A nanobody on the last strand of ribosomal protein L18e

An isoleucine near the end of the target chain lies where all three binding loops of a nanobody meet. It belongs to L18e, a protein of the archaeal 50S ribosomal subunit. Every structure here is a computed model, and every binding outcome is predicted from such models rather than measured.

Target sequence: MISTGPTNYVVRGIINSLEKEYRKSKKPFLARVIKELKRPTRKKSEVNISKINRYTPEGSNVFVFGKVLSAGTLDHKVNIVAFKYSKSAVAKLKSSKSTIKTLKDWASKPVAPSKVIILG

Starting nanobody: QVQLQESGGGLVQAGGSLRLSCAASGSTSSIFAAGWYRQAPGKEREFVAGIIDSRPIGYADSVKGRFTISRDNDTVYLQMNSLKPEDTAVYYCAAAFGYIYIGDGGDYYWGQGTQVTVSS

A model of the two together, with the target as the first chain:
């Protein structure tokens, strides 16, 4: 197990970039993303498809600071960013025509949506 | 400075109706998500109803079929029909601008509350 490898370096670079963007825009969502990235254990949230379906409108922007699991069904599309996805969850999200990104991919070119639902 | 103003509370006979309103001022963006909570004397505050954009996302079991949350621009409403003495409480509006966290306490603004008293 690598305890201090490139993940810490890459994550720190992402945090620095987001902090610069936060100083410009002052969007509270960016402050929350930075806070979540600084947490020592990012695996804490596990969110099933059923929770996504219950709490999100069609076309909404959804962030999960954790892993998306596959229980339940999703009857509408969402634009979702999460740390990790199970393979079954990816299949269900694609079936609903949702867009899927990892937080690392989103953070490489961060565009803060004007309205975001965070599920935990 | 964001402020939420609640109105529409008062004294009503059992079986009657009230409509609560919650209006936001001091924000540069519109309400993204809102909810109603209530607290009866000697009890913990409880969730009543929630809305994201214009979509109701849930109701407490004790109010389903009797209460309706809705929104018109930057005013959020709670229509309360068939009121019962157990609905007596201070009702609080909570709102978020830009993002909402469903789970651990989100960054909400809160009103000061409006008293609803239902006499038998």
């Amino acid at each position: 197990m690598i305890s201090t490898g490139p993940t810490n370096y890459v994550v720190r670079g992402i945090i620095n970039s987001l902090e610069k963007e936060y100083r410009k825009s002052k969007k509270p969502f960016l402050a929350r993303v930075i806070k979540e990235l600084k947490r020592p254990t990012r695996k804490k949230s596990e969110v099933n498809i059923s929770k996504i379906n219950r709490y999100t409108p069609e076309g909404s922007n959804v962030f999960v600071f954790g892993k998306v699991l596959s229980a339940g069904t999703l009857d509408h599309k969402v634009n979702i960013v999460a740390f990790k996805y199970s393979k079954s969850a990816v299949a269900k999200l694609k079936s609903s025509k949702s867009t899927i990104k990892t937080l690392k991919d989103w953070a490489s070119k961060p565009v803060a949506p004007s309205k975001v639902i965070i599920l935990g | 400075q964001v402020q939420l103003q609640e109105s529409g509370g008062g004294l009503v006979q059992a079986g009657g109706s009230l409509r609560l309103s919650c209006a936001a001022s001091g924000s540069t963006s519109s309400i993204f998500a809102a909810g109603w909570y209530r607290q009866a004397p000697g009890k913990e505050r409880e969730f009543v109803a929630g809305i994201i954009d214009s979509r109701p996302i849930g109701y407490a079991d004790s109010v389903k079929g009797r209460f309706t949350i809705s929104r018109d621009n930057d005013t959020v409403y709670l229509q309360m029909n068939s009121l019962k003495p157990e609905d007596t409480a201070v009702y609080y509006c909570a709102a978020a601008f830009g993002y909402i966290y469903i789970g651990d306490g989100g960054d909400y603004y809160w009103g000061q509350g409006t008293q609803v008293t239902v006499s038998s």

Residues are numbered sequentially along each chain, not by an antibody scheme. The isoleucine is I117, in the target strand running from V116 to L119. The binder's CDR3 lies alongside, with backbone hydrogen bonds from G98, I100 and I102, while F32 of CDR1 and I52 of CDR2 rest on I117. The target's helical P28, F29 and R32 flank the strand on one side, and its Y55 and P57 on the other. Each mutant changes the binder and is compared with the reference, the best design so far, initially the starting nanobody.

What happens with I52V and I102Y? The modelled interface deteriorates sharply. In the reference, I52 lies against the target's P57 and I117, and I102 against its Y55, I117 and L119. The mutant has no reliable placement on the target. Shortening one side chain while enlarging the other may spoil their shared fit around I117, though either could be responsible.

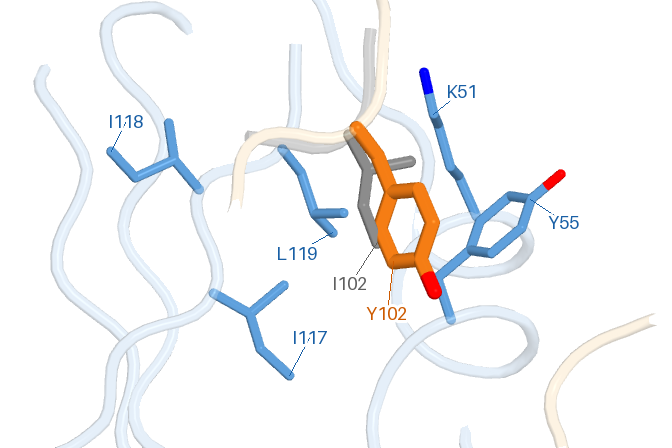
I102Y near the target's Y55, I117 and L119, with the old side chain gray, the new one orange and target residues blue. In every panel, a dashed line is a polar contact in that particular model; the description keeps to bonds found in a majority of the models.

How do I52F and D53A fare in CDR2? They are strongly disfavored by the calculation, and the complex cannot be modelled with confidence. Phenylalanine puts a ring where I52 fits against the target's P57 and I117, and alanine cannot keep D53's salt bridge to target K115. Crowding and lost charge pairing are both plausible causes.

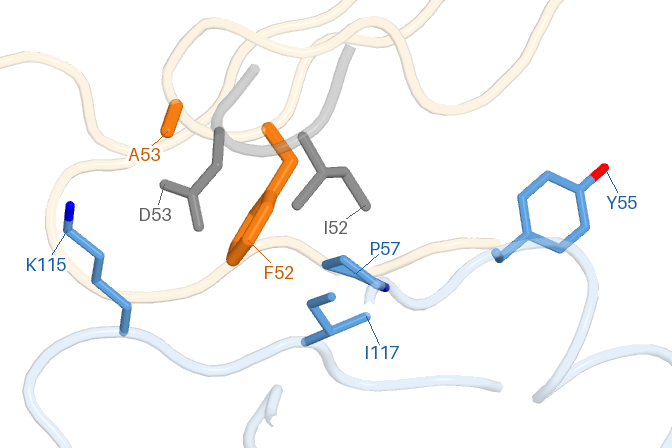
I52F and D53A beside the target's Y55, P57, K115 and I117.

What does D104G do in CDR3? The modelled interaction is essentially unchanged, and the reference stays. Neither aspartate nor glycine touches the target consistently here. The neighboring G105 gains a backbone hydrogen bond to the target's R32, with no evident benefit.

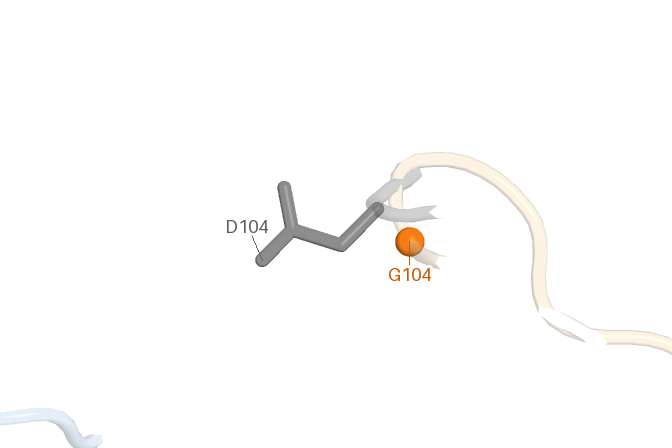
D104G, with no target residue near enough to be drawn.

What follows from Y99L and G105L? The pair is expected to reduce affinity, and the mutant's position on the target becomes uncertain. Y99 spreads across the target's P28, F29, R32, V116 and I118, whereas G105 only grazes R32. Leucine probably covers that broad patch less well than an aromatic ring, although replacing the flexible glycine may also matter.

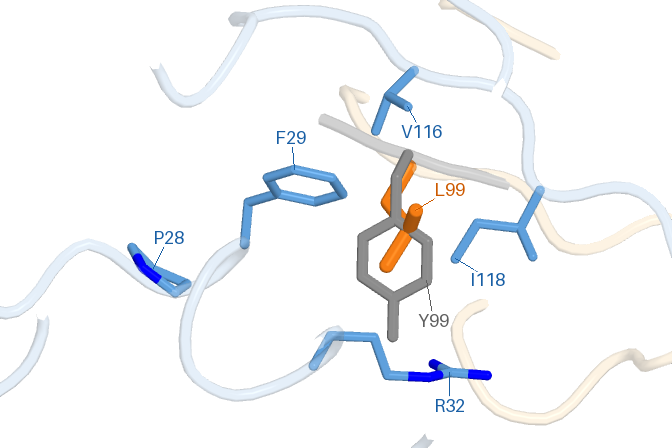
Y99L among the target's P28, F29, R32, V116 and I118.

What comes of R55K in CDR2? The modelled interface improves, and this mutant becomes the reference. Arginine only brushes the target's N53, T56 and P57. Lysine hydrogen-bonds to the backbone of N53 and T56 and lies against T56 and P57. Both are positive, so the difference is probably shape: lysine's compact amino group seems to reach backbone carbonyls that suit the broad guanidinium less well.

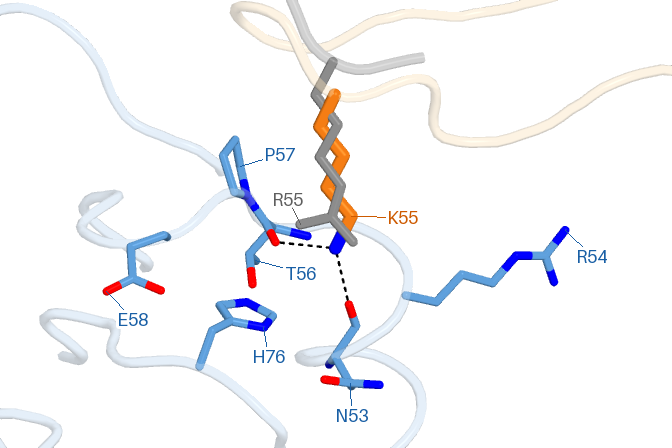
R55K beside the target's N53, T56, P57 and H76.

How does CDR3 respond to I100V and Y101V? The result is a predicted gain, and both changes are carried forward. V100 keeps the backbone bonds to the target's V116 and I118 and still rests on I117. V101 retains tyrosine's contacts with target R32 and I118 but loses the one with G120. The contacts therefore do not explain the gain. Valine's preference for extended strands may help, but neither change is tested alone.

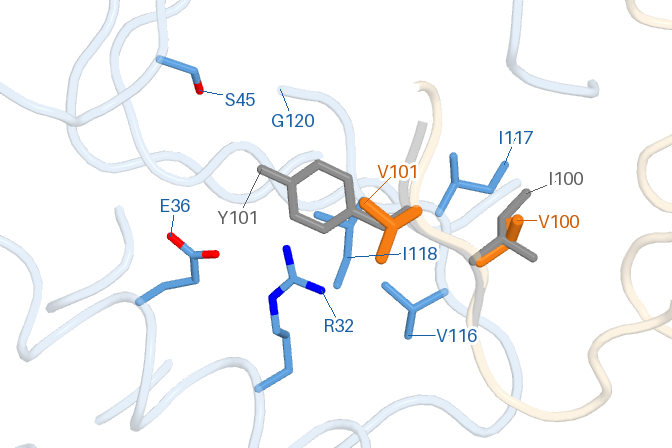
I100V and Y101V with the target's R32, V116, I117, I118 and G120.

What about G98P, where the strand pairing begins? The modelled interaction gets much weaker. The backbone hydrogen bond to the target's V116 survives, so the contacts offer no explanation. Proline restricts the backbone and may strain the loop as it meets the strand.

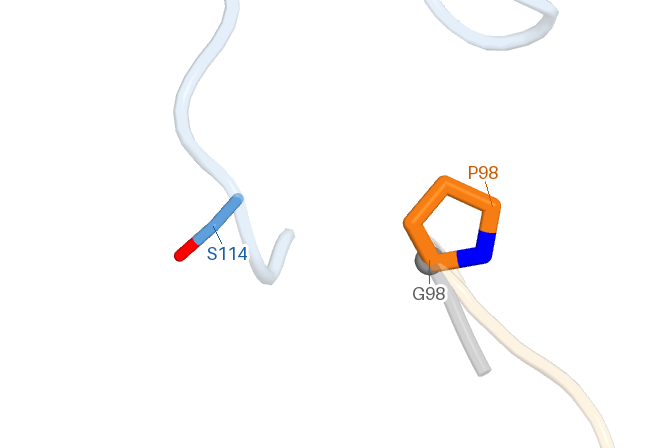
G98P beside the target's S114.

What is the effect of I57H in CDR2? It brings a large predicted loss. Histidine keeps isoleucine's contact with the target's Y55 and adds a backbone hydrogen bond to target R54, but the binder's K55 no longer lies against target P57. The polar ring may shift the loop or cover the tyrosine less well. An added hydrogen bond need not mean a better interface.

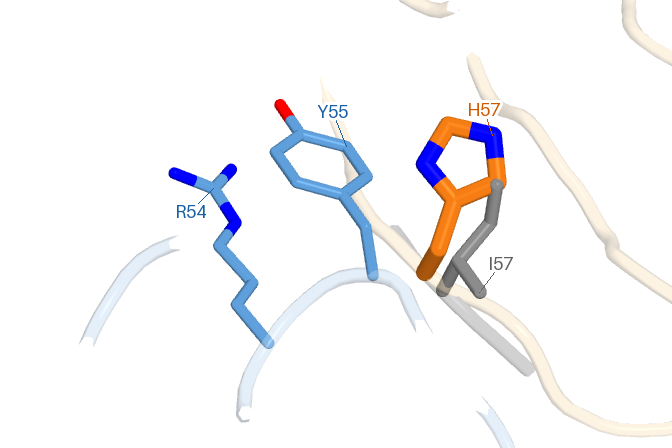
I57H next to the target's R54 and Y55.

Where do G98H and V101L lead? The calculation strongly disfavors them and finds no dependable arrangement of the complex. In the reference, G98 bonds to the backbone of the target's V116, and V101 touches its R32 and I118. Histidine may crowd the start of the pairing, and leucine favors strands less than valine does, but their effects cannot be separated.

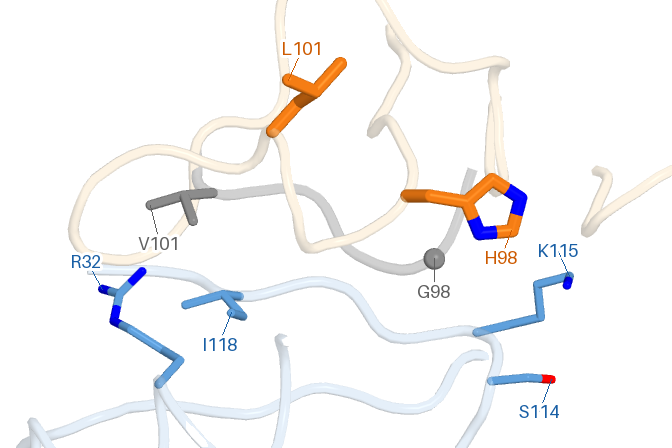
G98H and V101L with the target's R32, S114, K115 and I118.

What do S30E in CDR1 and K55N in CDR2 yield? The modelled interface deteriorates. Glutamate turns S30's hydrogen bond with the target's K115 into a salt bridge. Asparagine, however, keeps none of lysine's steady contacts with target N53, T56 and P57. It is shorter and uncharged, and the loss of that anchor probably outweighs anything the salt bridge offers.

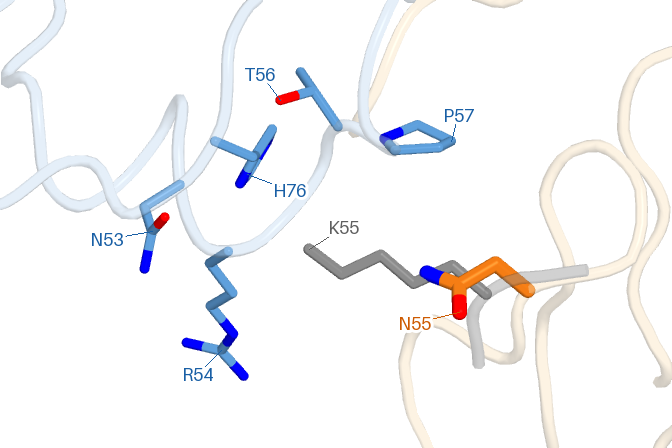
K55N near the target's N53, T56, P57 and H76.

How do G98D and D107N perform in CDR3? The modelled interaction gets stronger, making this the new reference. D98 keeps glycine's backbone bond to the target's V116 and adds another to K115, extending the pairing. Residue 107 has no lasting target contact before or after. This points toward D98, perhaps through the loop shape it supports, though removing the charge at 107 could contribute.

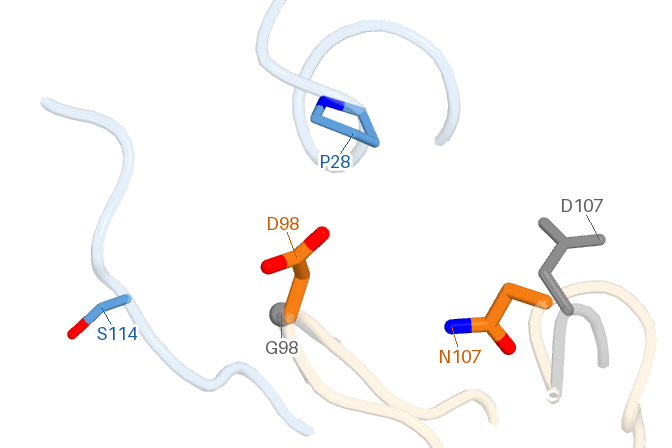
G98D and D107N, with the target's P28 and S114.

What results from S30D and V101I? Affinity is predicted to fall. Serine hydrogen-bonds to the target's K115, whereas aspartate makes no steady contact despite its complementary charge. I101 still touches target I118 but loses R32. Either loss could matter, and a nearby opposite charge evidently does not guarantee a salt bridge.

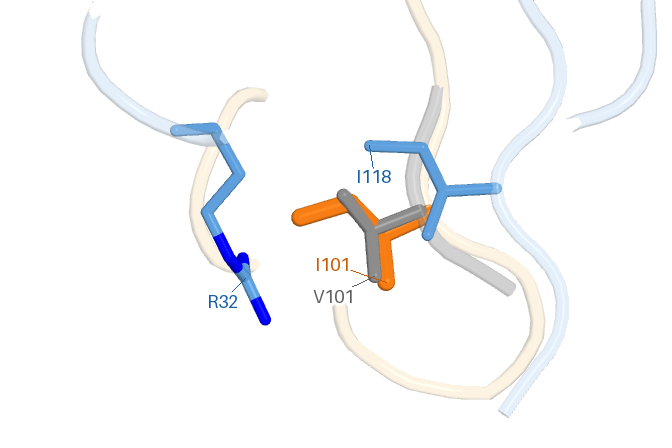
V101I beside the target's R32 and I118.

What happens in CDR2 with K55D and G58W? The pair is disfavored by the calculation. Aspartate gives up lysine's bonds to the backbone of target N53 and T56 and only skims P57, as might be expected of an acid facing carbonyl oxygens. Tryptophan just grazes target R54, where glycine had no steady contact. Elsewhere, the binder's I57 leaves target Y55 and D98 loses both backbone bonds. New contacts from binder D53 to target K115 and from D98 to target P28 apparently do not compensate.

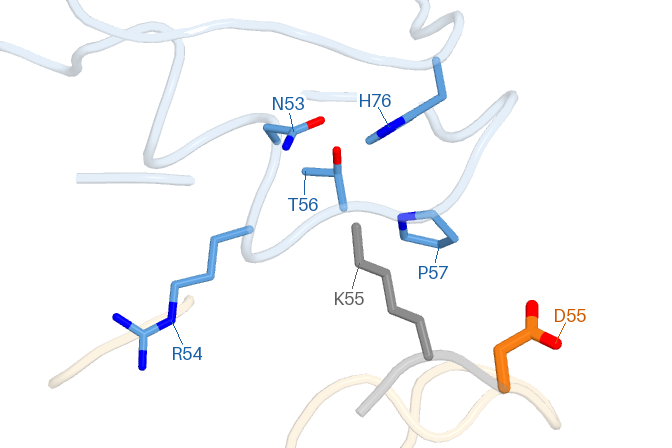
K55D with the target's N53, R54, T56, P57 and H76.

What about K55R together with Y99A? The modelled interface deteriorates greatly. Arginine again makes only glancing contact with the target's T56 and P57, without lysine's hydrogen bonds. Alanine abandons the patch around target P28, F29, R32 and I118 and scarcely reaches V116. Arginine has already fared worse than lysine in a direct comparison, and removing the ring probably adds to the loss.

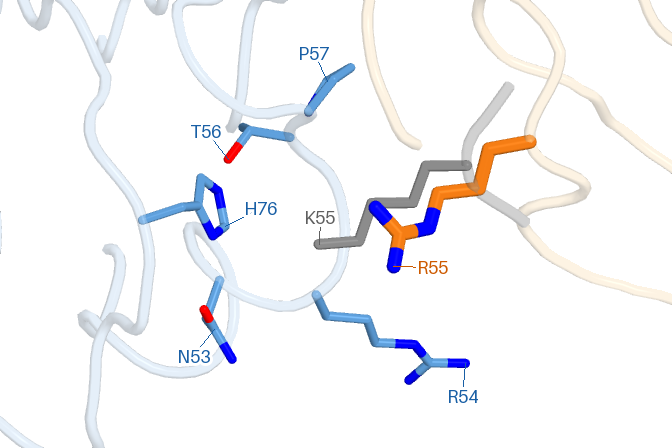
K55R alongside the target's N53, T56, P57 and H76.

How do D98I and V100I affect the pairing? They are expected to reduce affinity markedly. I98 keeps the backbone bond to the target's V116 but loses the one to K115, and the neighboring Y99 slips off target P28. I100 makes the same contacts as valine. Suspicion therefore falls mainly on position 98, where a branched hydrophobic side chain may distort the loop.

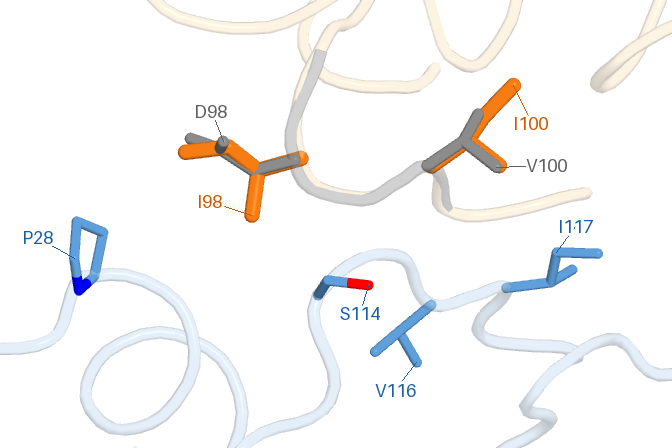
D98I and V100I near the target's P28, S114, V116 and I117.

What do V100I and V101Y, the starting residues, do in this setting? The modelled interaction gets weaker. I100 preserves the backbone bonds to the target's V116 and I118 and the contact with I117, while Y101 keeps target R32 and I118 and regains G120. The contacts do not account for the loss, but it agrees with the earlier preference for the two valines.

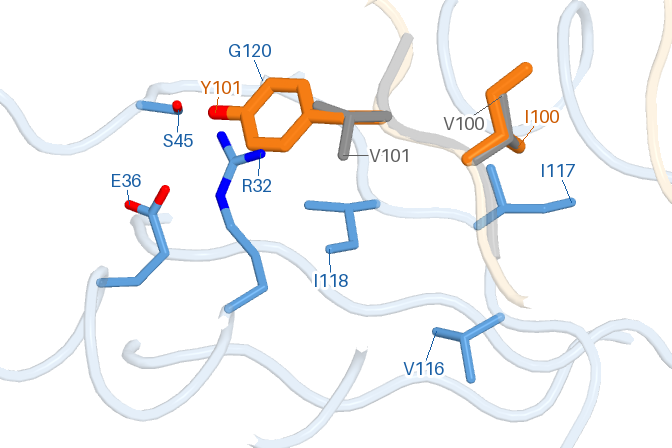
V100I and V101Y with the target's R32, V116, I117, I118 and G120.

What comes of D53G in CDR2 and G105R in CDR3? The calculation favors them, and both are kept. In the reference, D53 touches the target's P57 but lacks its original salt bridge to K115. Glycine gives up that contact, and position 105 has no steady partner as either glycine or arginine. The binder's F97 gains a backbone hydrogen bond to target K115, so the benefit may be indirect, through loop adjustments that cannot be assigned to either change.

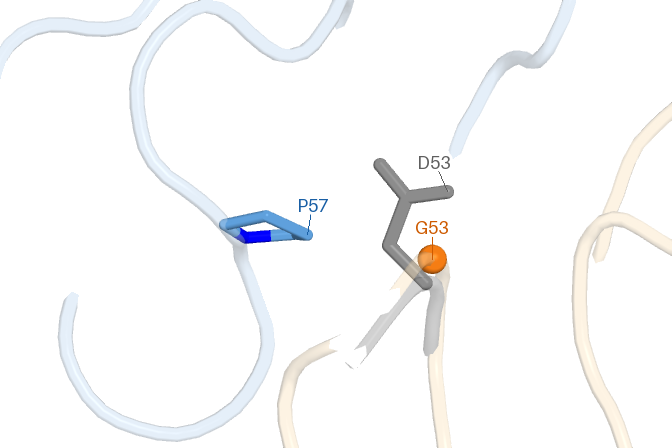
D53G near the target's P57.

This mutant is the best design overall, with a confidently modelled interface and a large predicted gain over the start. It carries D53G, R55K, G98D, I100V, Y101V, G105R and D107N. Its D104 also forms a salt bridge with the target's R32.

Final nanobody: QVQLQESGGGLVQAGGSLRLSCAASGSTSSIFAAGWYRQAPGKEREFVAGIIGSKPIGYADSVKGRFTISRDNDTVYLQMNSLKPEDTAVYYCAAAFDYVVIGDRGNYYWGQGTQVTVSS

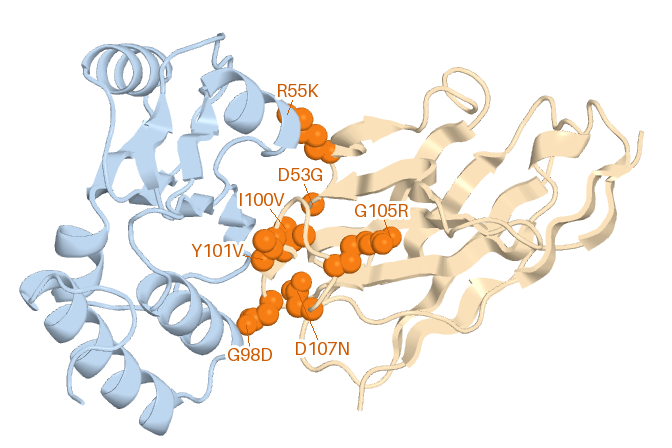
The whole final complex, with the target pale blue, the binder pale orange and side chains that differ from the start as orange spheres.

The predictions favor a binder whose CDR3 pairs with the target backbone from K115 to I118, using aspartate at 98 and valines at 100 and 101. They favor keeping the aromatic Y99 over the target's P28, F29 and R32, and the hydrophobic F32, I52 and I102 around target I117, although F32 is never varied. In CDR2, the preferred residues are lysine at 55, reaching the backbone of target N53 and T56, and isoleucine at 57, against target Y55. In CDR1, serine at 30 supplies a bond to target K115.

Proline at binder position 98 and histidine at 57 are each disfavored on their own, as is arginine in place of lysine at 55. Paired changes also argue against histidine or isoleucine at 98, a smaller side chain at 99, larger ones at 100 to 102, resizing 52, acids at 30, and asparagine or aspartate at 55. Overall, the calculation appears to reward backbone pairing and well-fitted side chains more than added bulk or charge pairs.